Engineer: The starting design is a 93-residue helical minibinder, and the target is a DUF1311 domain-containing protein from Hyphomicrobiales.

Target sequence: MRKAIFAITLLASPAFAQDAPLNYDIAKLCEWQNTNNSMDVAECTKLETEAQAAVAELEGKADAKRKEDCTTETRNYSGDSGFASYTVYAGCLKDGPGSL

Starting design: MEELREALERLYRRAMRIVARATGDEEAAERELASFRESLRRRSPRDVIEEFLERLREIRRAVPDSPDTAQLRMIKQVLKAHLARLEAEEDAA

The two are predicted to dock like this:
């Protein structure tokens, strides 16, 4: 169970909550993407900024389940870097979770 | 245009790392990357992006669910952004 597993993690890490807001930071994410995935920093920043601008409209059209599923997908994507991607979240809202 | 080609090569290398991890066949992934580099020199970026998007769908079907499949979504979205920009430039011409 997620809460039971998260409780075990909490014994090792005091600040986690299952519904914590996504941790966005475009500059830090794009530094990580450059270092780990060879993504150009300027291109990453442009794409993240464009996606950020689109989120409000996409969230306005999405129902609560879509937003919840896409928050989960975005959190899973961010597991190694610690930073969420607006591009991942916006794309998920638009095209659906698990879609490629 | 040279900047775009460099970006496409980086993204394809990332996709080929995913393929190599999933298949265990690094040599095949290296050969495919080399073939992509050759294609990129000879073909329009738009055609190359469209084929890359189709290749991503093939890779997604062949790779088990993992953190790597989330990375394929990132690559797809970067490619779609480039394609949309190229189409906008054509429409403005």
């Amino acid at each position: 169970m997620r809460k039971a597993i998260f409780a075990i993690t909490l014994l090792a890490s005091p600040a986690f909550a299952q519904d914590a807001p996504l941790n966005y930071d475009i500059a830090k994410l794009c530094e990580w993407q450059n270092t780990n995935n060879s993504m150009d920093v300027a291109e990453c920043t442009k794409l993240e900024t464009e996606a950020q601008a689109a989120v409000a409209e996409l969230e306005g059209k999405a129902d609560a389940k879509r937003k919840e599923d896409c928050t989960t997908e975005t959190r899973n994507y961010s597991g190694d870097s610690g930073f969420a991607s607006y591009t991942v979240y916006a794309g998920c809202l638009k095209d659906g979770p698990g879609s490629l | 245009m040279e900047e775009l080609r460099e970006a496409l090569e980086r993204l394809y290398r990332r996709a080929m790392r995913i393929v190599a991890r999933a298949t265990g066949d690094e040599e095949a992934a290296e050969r495919e990357l080399a073939s992509f580099r050759e294609s990129l020199r000879r073909r329009s970026p738009r055609d190359v992006i469209e084929e890359f998007l189709e290749r991503l769908r093939e890779i997604r079907r062949a790779v088990p669910d993992s953190p790597d499949t989330a990375q394929l979504r990132m690559i797809k979205q970067v490619l779609k952004a480039h394609l949309a920009r190229l189409e906008a430039e054509e429409d403005a011409a």

How does it sit on the target?

Analyst: It has no reliably predicted placement, so its contacts are unknown. All structures and binding changes here are computed, with nothing measured in a lab. Each replacement is made in the binder and compared with the working design, meaning the best one so far.

Engineer: Ala70 in helix 4 has no known partner. Does Ala70→Leu strengthen binding?

Analyst: No, predicted binding gets weaker. Leucine adds hydrophobic bulk, but the placement stays uncertain, so no particular clash can be blamed.

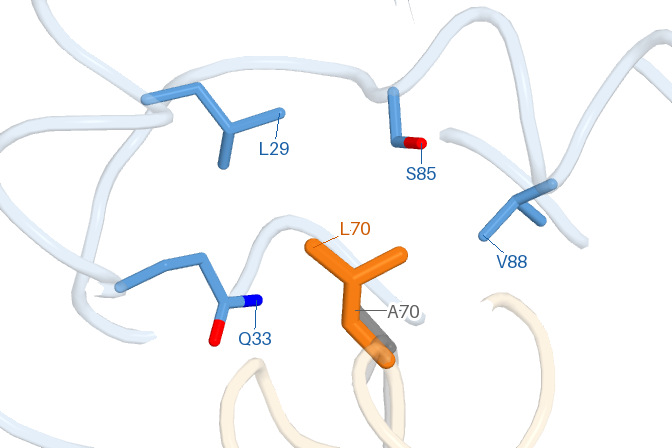
Ala70→Leu near target Leu29, Gln33, Ser85 and Val88, with the old binder laid onto the new pose, the old side chain gray, the new one orange and target residues blue. The close-ups each come from a single predicted structure, whose polar contacts are dashed; the discussion ignores those that don't recur across predictions.

Engineer: Arg85, further along helix 4, has no assigned contact either. What is expected of Arg85→Gln?

Analyst: Binding is likely comparable to the working design. Removing this positive charge leaves the binder's position unresolved.

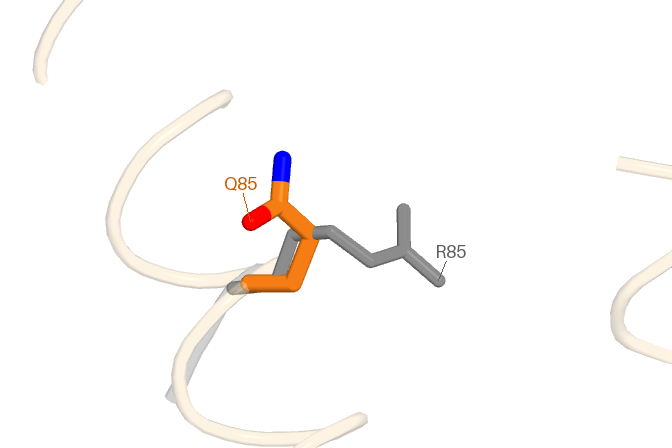
Arg85→Gln, with the old binder overlaid on the new pose and no target residue close enough to draw.

Engineer: Leu56 is in helix 3, also without a known partner. After Leu56→Ser, does the binder attach better?

Analyst: No, it is predicted to attach less well. No dependable contacts emerge to explain this. A small polar serine might weaken the packing between the binder's own helices.

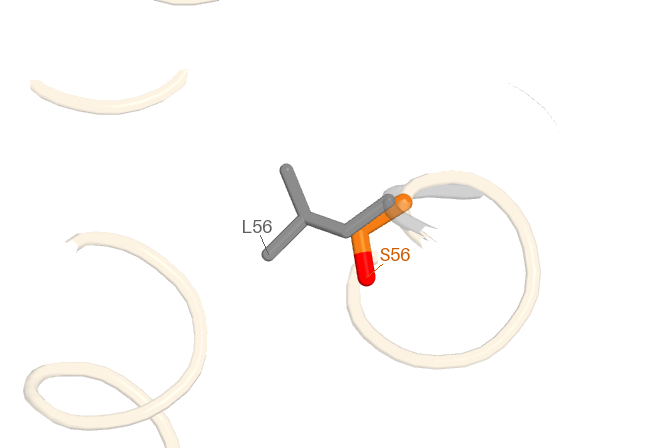
Leu56→Ser, with the old binder overlaid on the new pose and no target residue within drawing range.

Engineer: In helix 4, Met74's contacts are undetermined. How does Met74→Leu compare in affinity?

Analyst: Its predicted affinity closely matches the working design's. Both side chains are hydrophobic and similar in size, and neither gives a settled pose.

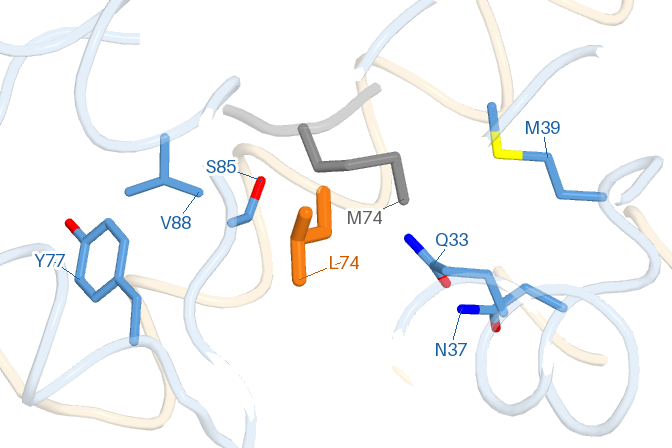
Met74→Leu with target Gln33, Asn37, Met39, Tyr77, Ser85 and Val88.

Engineer: The binder's Gln77, a turn along, has no established partner. Is binding worse or better with Gln77→Tyr?

Analyst: Most likely neither. The aromatic ring offers more packing surface, but the model still cannot place the binder with confidence.

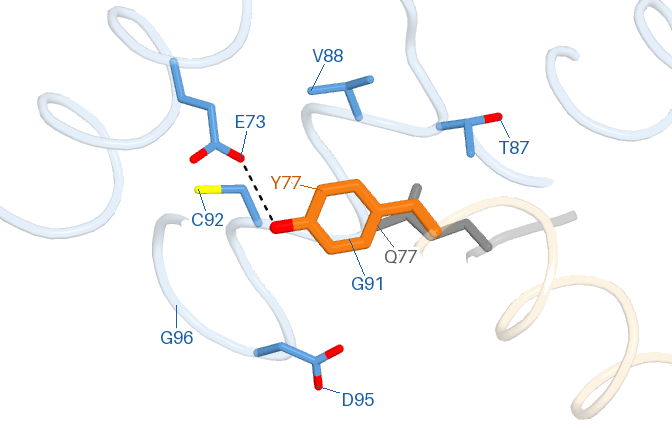
Gln77→Tyr with target Glu73, Thr87, Val88, Gly91, Cys92, Asp95 and Gly96.

Engineer: Its neighbor Lys76 also lacks a defined contact. Does binding go down after Lys76→Trp?

Analyst: No, it stays level in the prediction. The tryptophan rests against Leu100, the target's last residue, but that hydrophobic contact apparently brings no net gain.

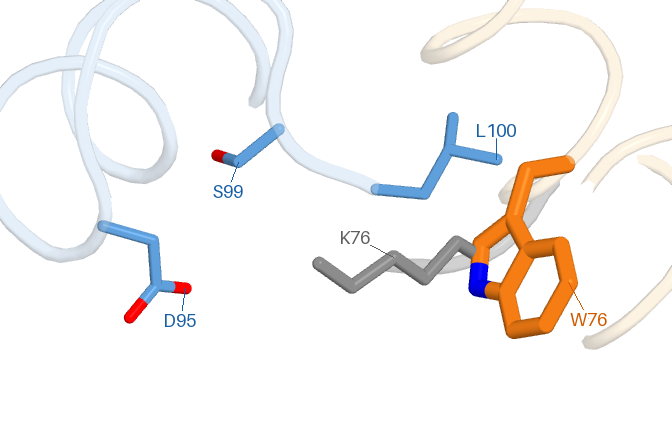
Lys76→Trp with target Asp95, Ser99 and Leu100.

Engineer: Arg60 in helix 3 has no known partner. Does Arg60→Ser strengthen binding?

Analyst: No, computed binding weakens. Serine gives up both length and positive charge, and with the pose still uncertain, I cannot say which matters.

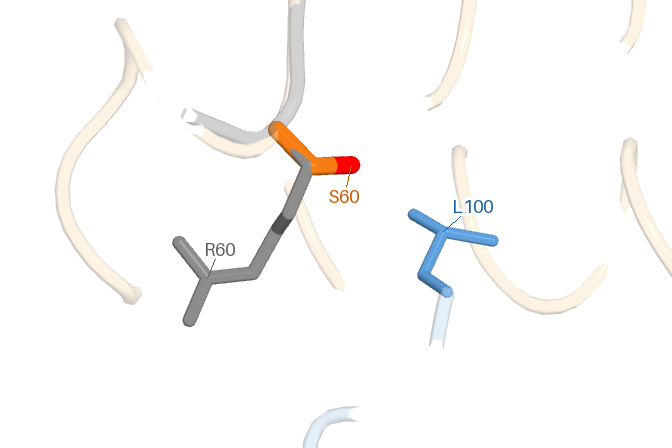
Arg60→Ser near target Leu100, with the old binder overlaid on the new pose.

Engineer: Leu72 in helix 4 has no assigned contact. What is the outlook for Leu72→Lys?

Analyst: Likely on a par with the working design. The lysine lies against target Leu100. Its hydrocarbon stem may stand in for some of leucine's nonpolar surface.

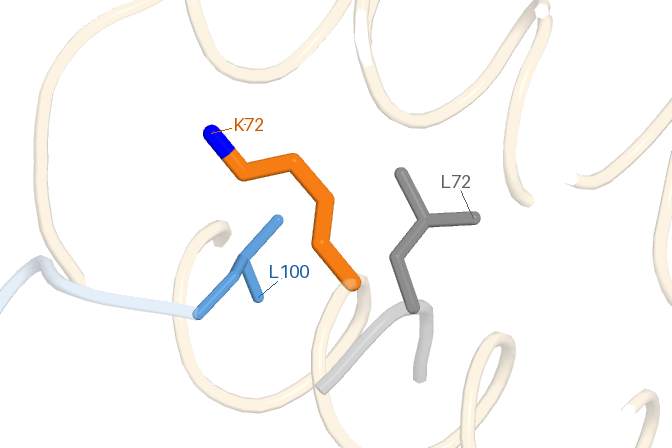
Leu72→Lys beside target Leu100.

Engineer: Back at Arg60, whose partners remain unknown, does Arg60→Glu make the binder attach better?

Analyst: No, it is expected to attach less well, again without a trustworthy placement. Serine and glutamate both fall short, which suggests that arginine's reach or charge is useful, either against the target or within the binder.

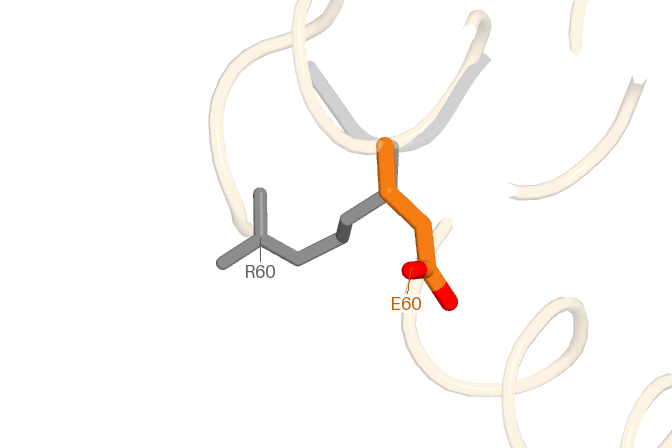
Arg60→Glu, with the old binder overlaid on the new pose and no target residue near enough to show.

Engineer: Gln71 in helix 4 has no established contact. How does Gln71→Tyr compare?

Analyst: It falls short of the working design in predicted affinity. A rigid ring replaces a flexible amide, but the pose is too uncertain to show why that hurts. We still have the starting sequence as the working design.

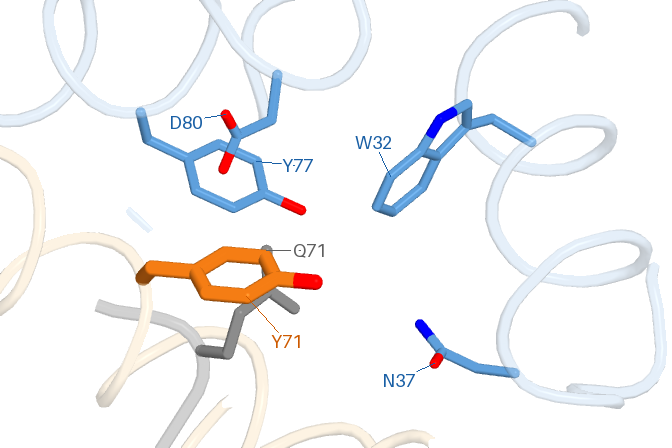
Gln71→Tyr with target Trp32, Asn37, Tyr77 and Asp80.

Engineer: Arg14 is in helix 1, with no known partner. Does binding get worse or better with Arg14→Trp?

Analyst: Far better, most likely. The binder now has a defined pose, with Trp14 against target Asn37 and helix 4 lying on the target. A broad, rigid indole can pack over a polar amide, and it may anchor helix 1 as a flexible arginine could not. This becomes the working design.

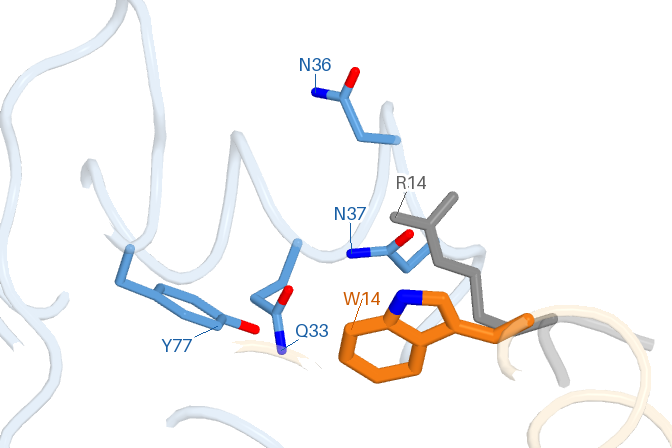
Arg14→Trp with target Gln33, Asn36, Asn37 and Tyr77.

Engineer: In that pose, the binder's Arg73 in helix 4 forms salt bridges with target Glu73 and Asp95. It also packs against Val88, Gly91, Cys92 and Leu100, and hydrogen-bonds to the backbone of Gly96 and Ser99. Does binding go down after Arg73→His?

Analyst: Yes, predicted binding drops sharply. Histidine only touches target Tyr77 and Leu100, and the salt bridges and hydrogen bonds vanish. It is shorter and mostly neutral, so it probably cannot satisfy this acidic site. Arg73 stays.

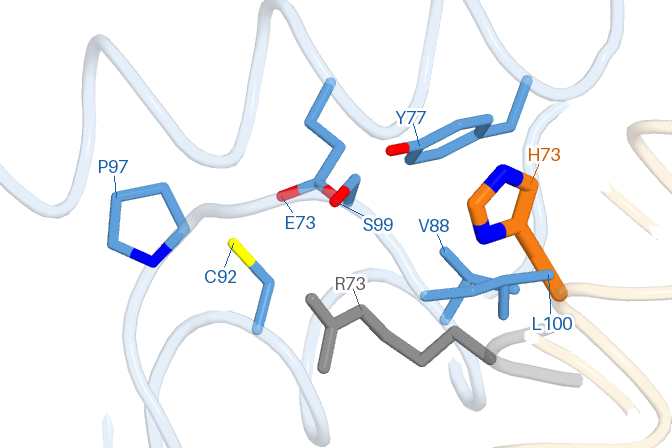
Arg73→His with target Glu73, Tyr77, Val88, Cys92, Pro97, Ser99 and Leu100.

Engineer: Arg10 in helix 1 just grazes target Ser38. Does Arg10→Asp strengthen binding?

Analyst: No, modelled binding stays about the same. Aspartate makes no lasting contact with the target. Since even a charge reversal is tolerated, this edge position probably contributes little. The working design keeps Arg10.

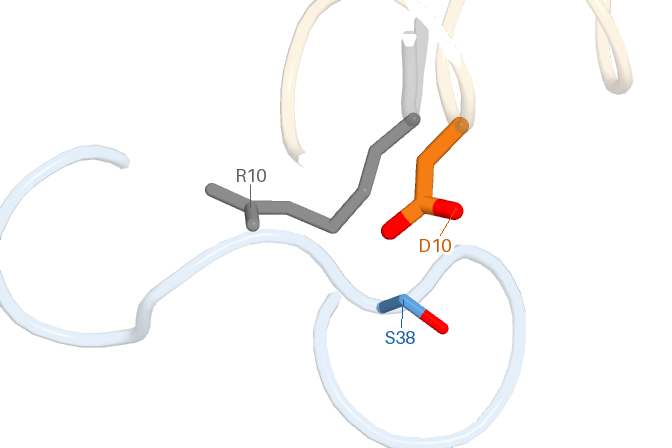
Arg10→Asp near target Ser38.

Engineer: Pro67, at the start of helix 4, has no persistent target contact. What is expected of Pro67→Gln?

Analyst: Binding is likely improved. Gln67 packs against target Asn76. Nearby, the binder's Ser66 gains a hydrogen bond to that same asparagine, and its Gln71 gains one to the backbone of target Tyr77. Trading proline's rigid ring for a longer polar side chain may let this end of the helix settle against the target. Gln67 joins Trp14 in the working design.

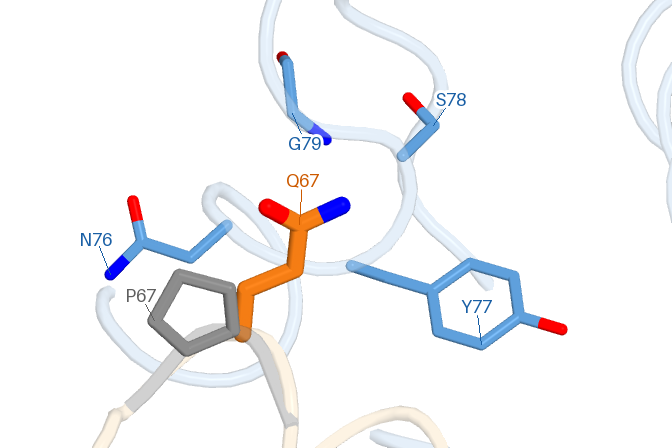
Pro67→Gln with target Asn76, Tyr77, Ser78 and Gly79.

Engineer: With Gln67 present, Arg73 keeps its salt bridges, backbone hydrogen bonds and packing, and also leans on target Glu73. Does Arg73→His make this version attach better?

Analyst: No, it is predicted to attach far less well. Histidine retains packing on target Gly91 and Cys92 and the bond to Ser99's backbone, but neither salt bridge. Elsewhere, binder Arg57 meets target Leu100 and binder Lys80 pairs with target Asp95. However, binder Gln67, Ala70 and Gln71 lose their respective contacts with target Asn76, Glu73 and the Tyr77 backbone. The arginine seems to hold the whole helix in position, so it stays.

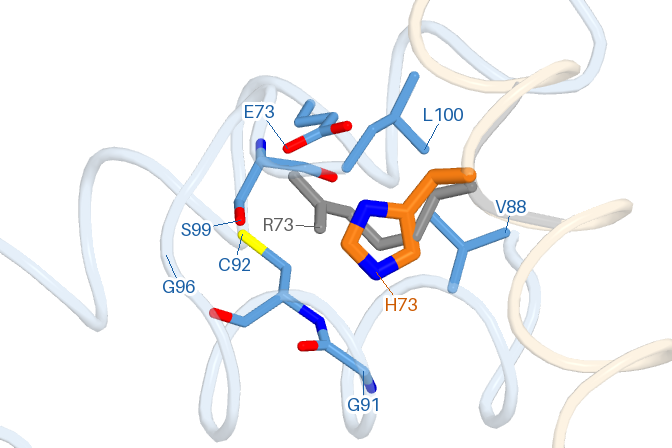
Arg73→His with target Glu73, Val88, Gly91, Cys92, Gly96, Ser99 and Leu100.

Engineer: The binder's Leu72 now packs against target Leu100. How does Leu72→Met compare in affinity?

Analyst: It is predicted to fall short of the working design. Methionine still touches Leu100, and binder Gln67 picks up a contact with target Tyr77, but the hydrogen bonds from binder Ser66 and Gln71 are lost. A small shift of the helix could account for that. Lysine also reached Leu100 and made little difference, though before the pose was settled, so touching Leu100 alone does not appear to decide the outcome.

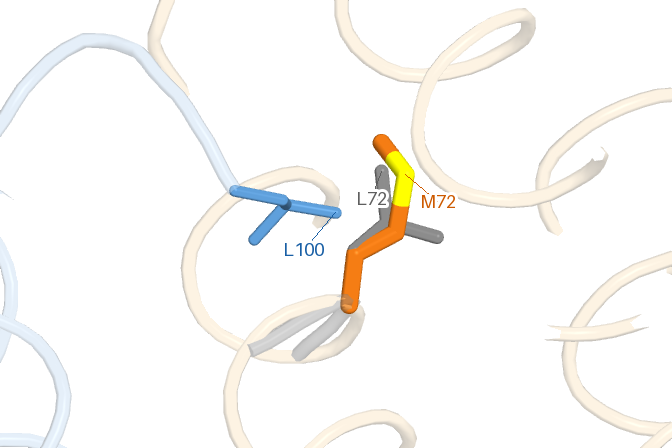
Leu72→Met beside target Leu100.

Engineer: Which design is best overall?

Analyst: The one carrying Arg14→Trp and Pro67→Gln. Its predicted binding is far better than the starting design's, and its interface is modelled with confidence.

Final design: MEELREALERLYRWAMRIVARATGDEEAAERELASFRESLRRRSPRDVIEEFLERLREIRRAVPDSQDTAQLRMIKQVLKAHLARLEAEEDAA

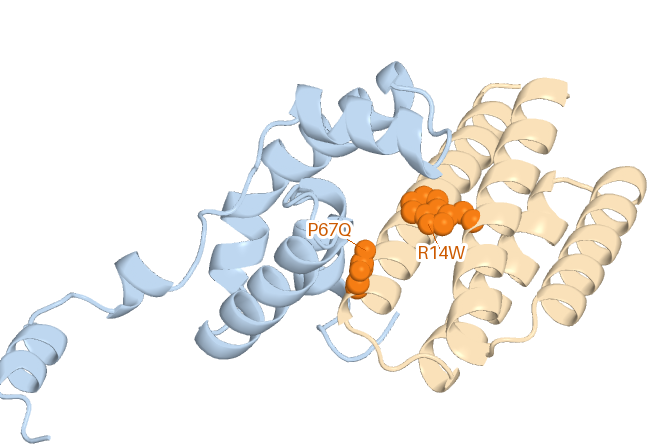
The whole final complex, with the target pale blue, the binder pale orange and the side chains that differ from the start as orange spheres.

Engineer: What does this target want from a binder?

Analyst: The predictions favor two anchors. One is tryptophan at binder position 14, which in the final model packs against target Gln33, Asn37 and Tyr77 and hydrogen-bonds to Asn37. The other is arginine at 73, long and positive enough to bridge target Glu73 and Asp95 while bonding to the backbone of the target's tail.

At the start of helix 4, they favor glutamine at 67, alongside the polar Ser66 and Gln71, to meet target Asn76 and Tyr77. Binder Leu72, Arg60 and Lys76 gather around target Leu100, with Lys76 also pairing with Asp95. Nonpolar side chains cover the rest: binder Met74 lies on target Tyr77, Thr87 and Val88, and binder Val78 on target Met39 and Leu47, though no replacement shows that these two are essential.

Above all, the predictions argue against histidine at binder position 73, and also against methionine at 72. More tentatively, since these comparisons lacked a settled pose, they disfavor leucine at 70, tyrosine at 71, serine at 56, and serine or glutamate at 60.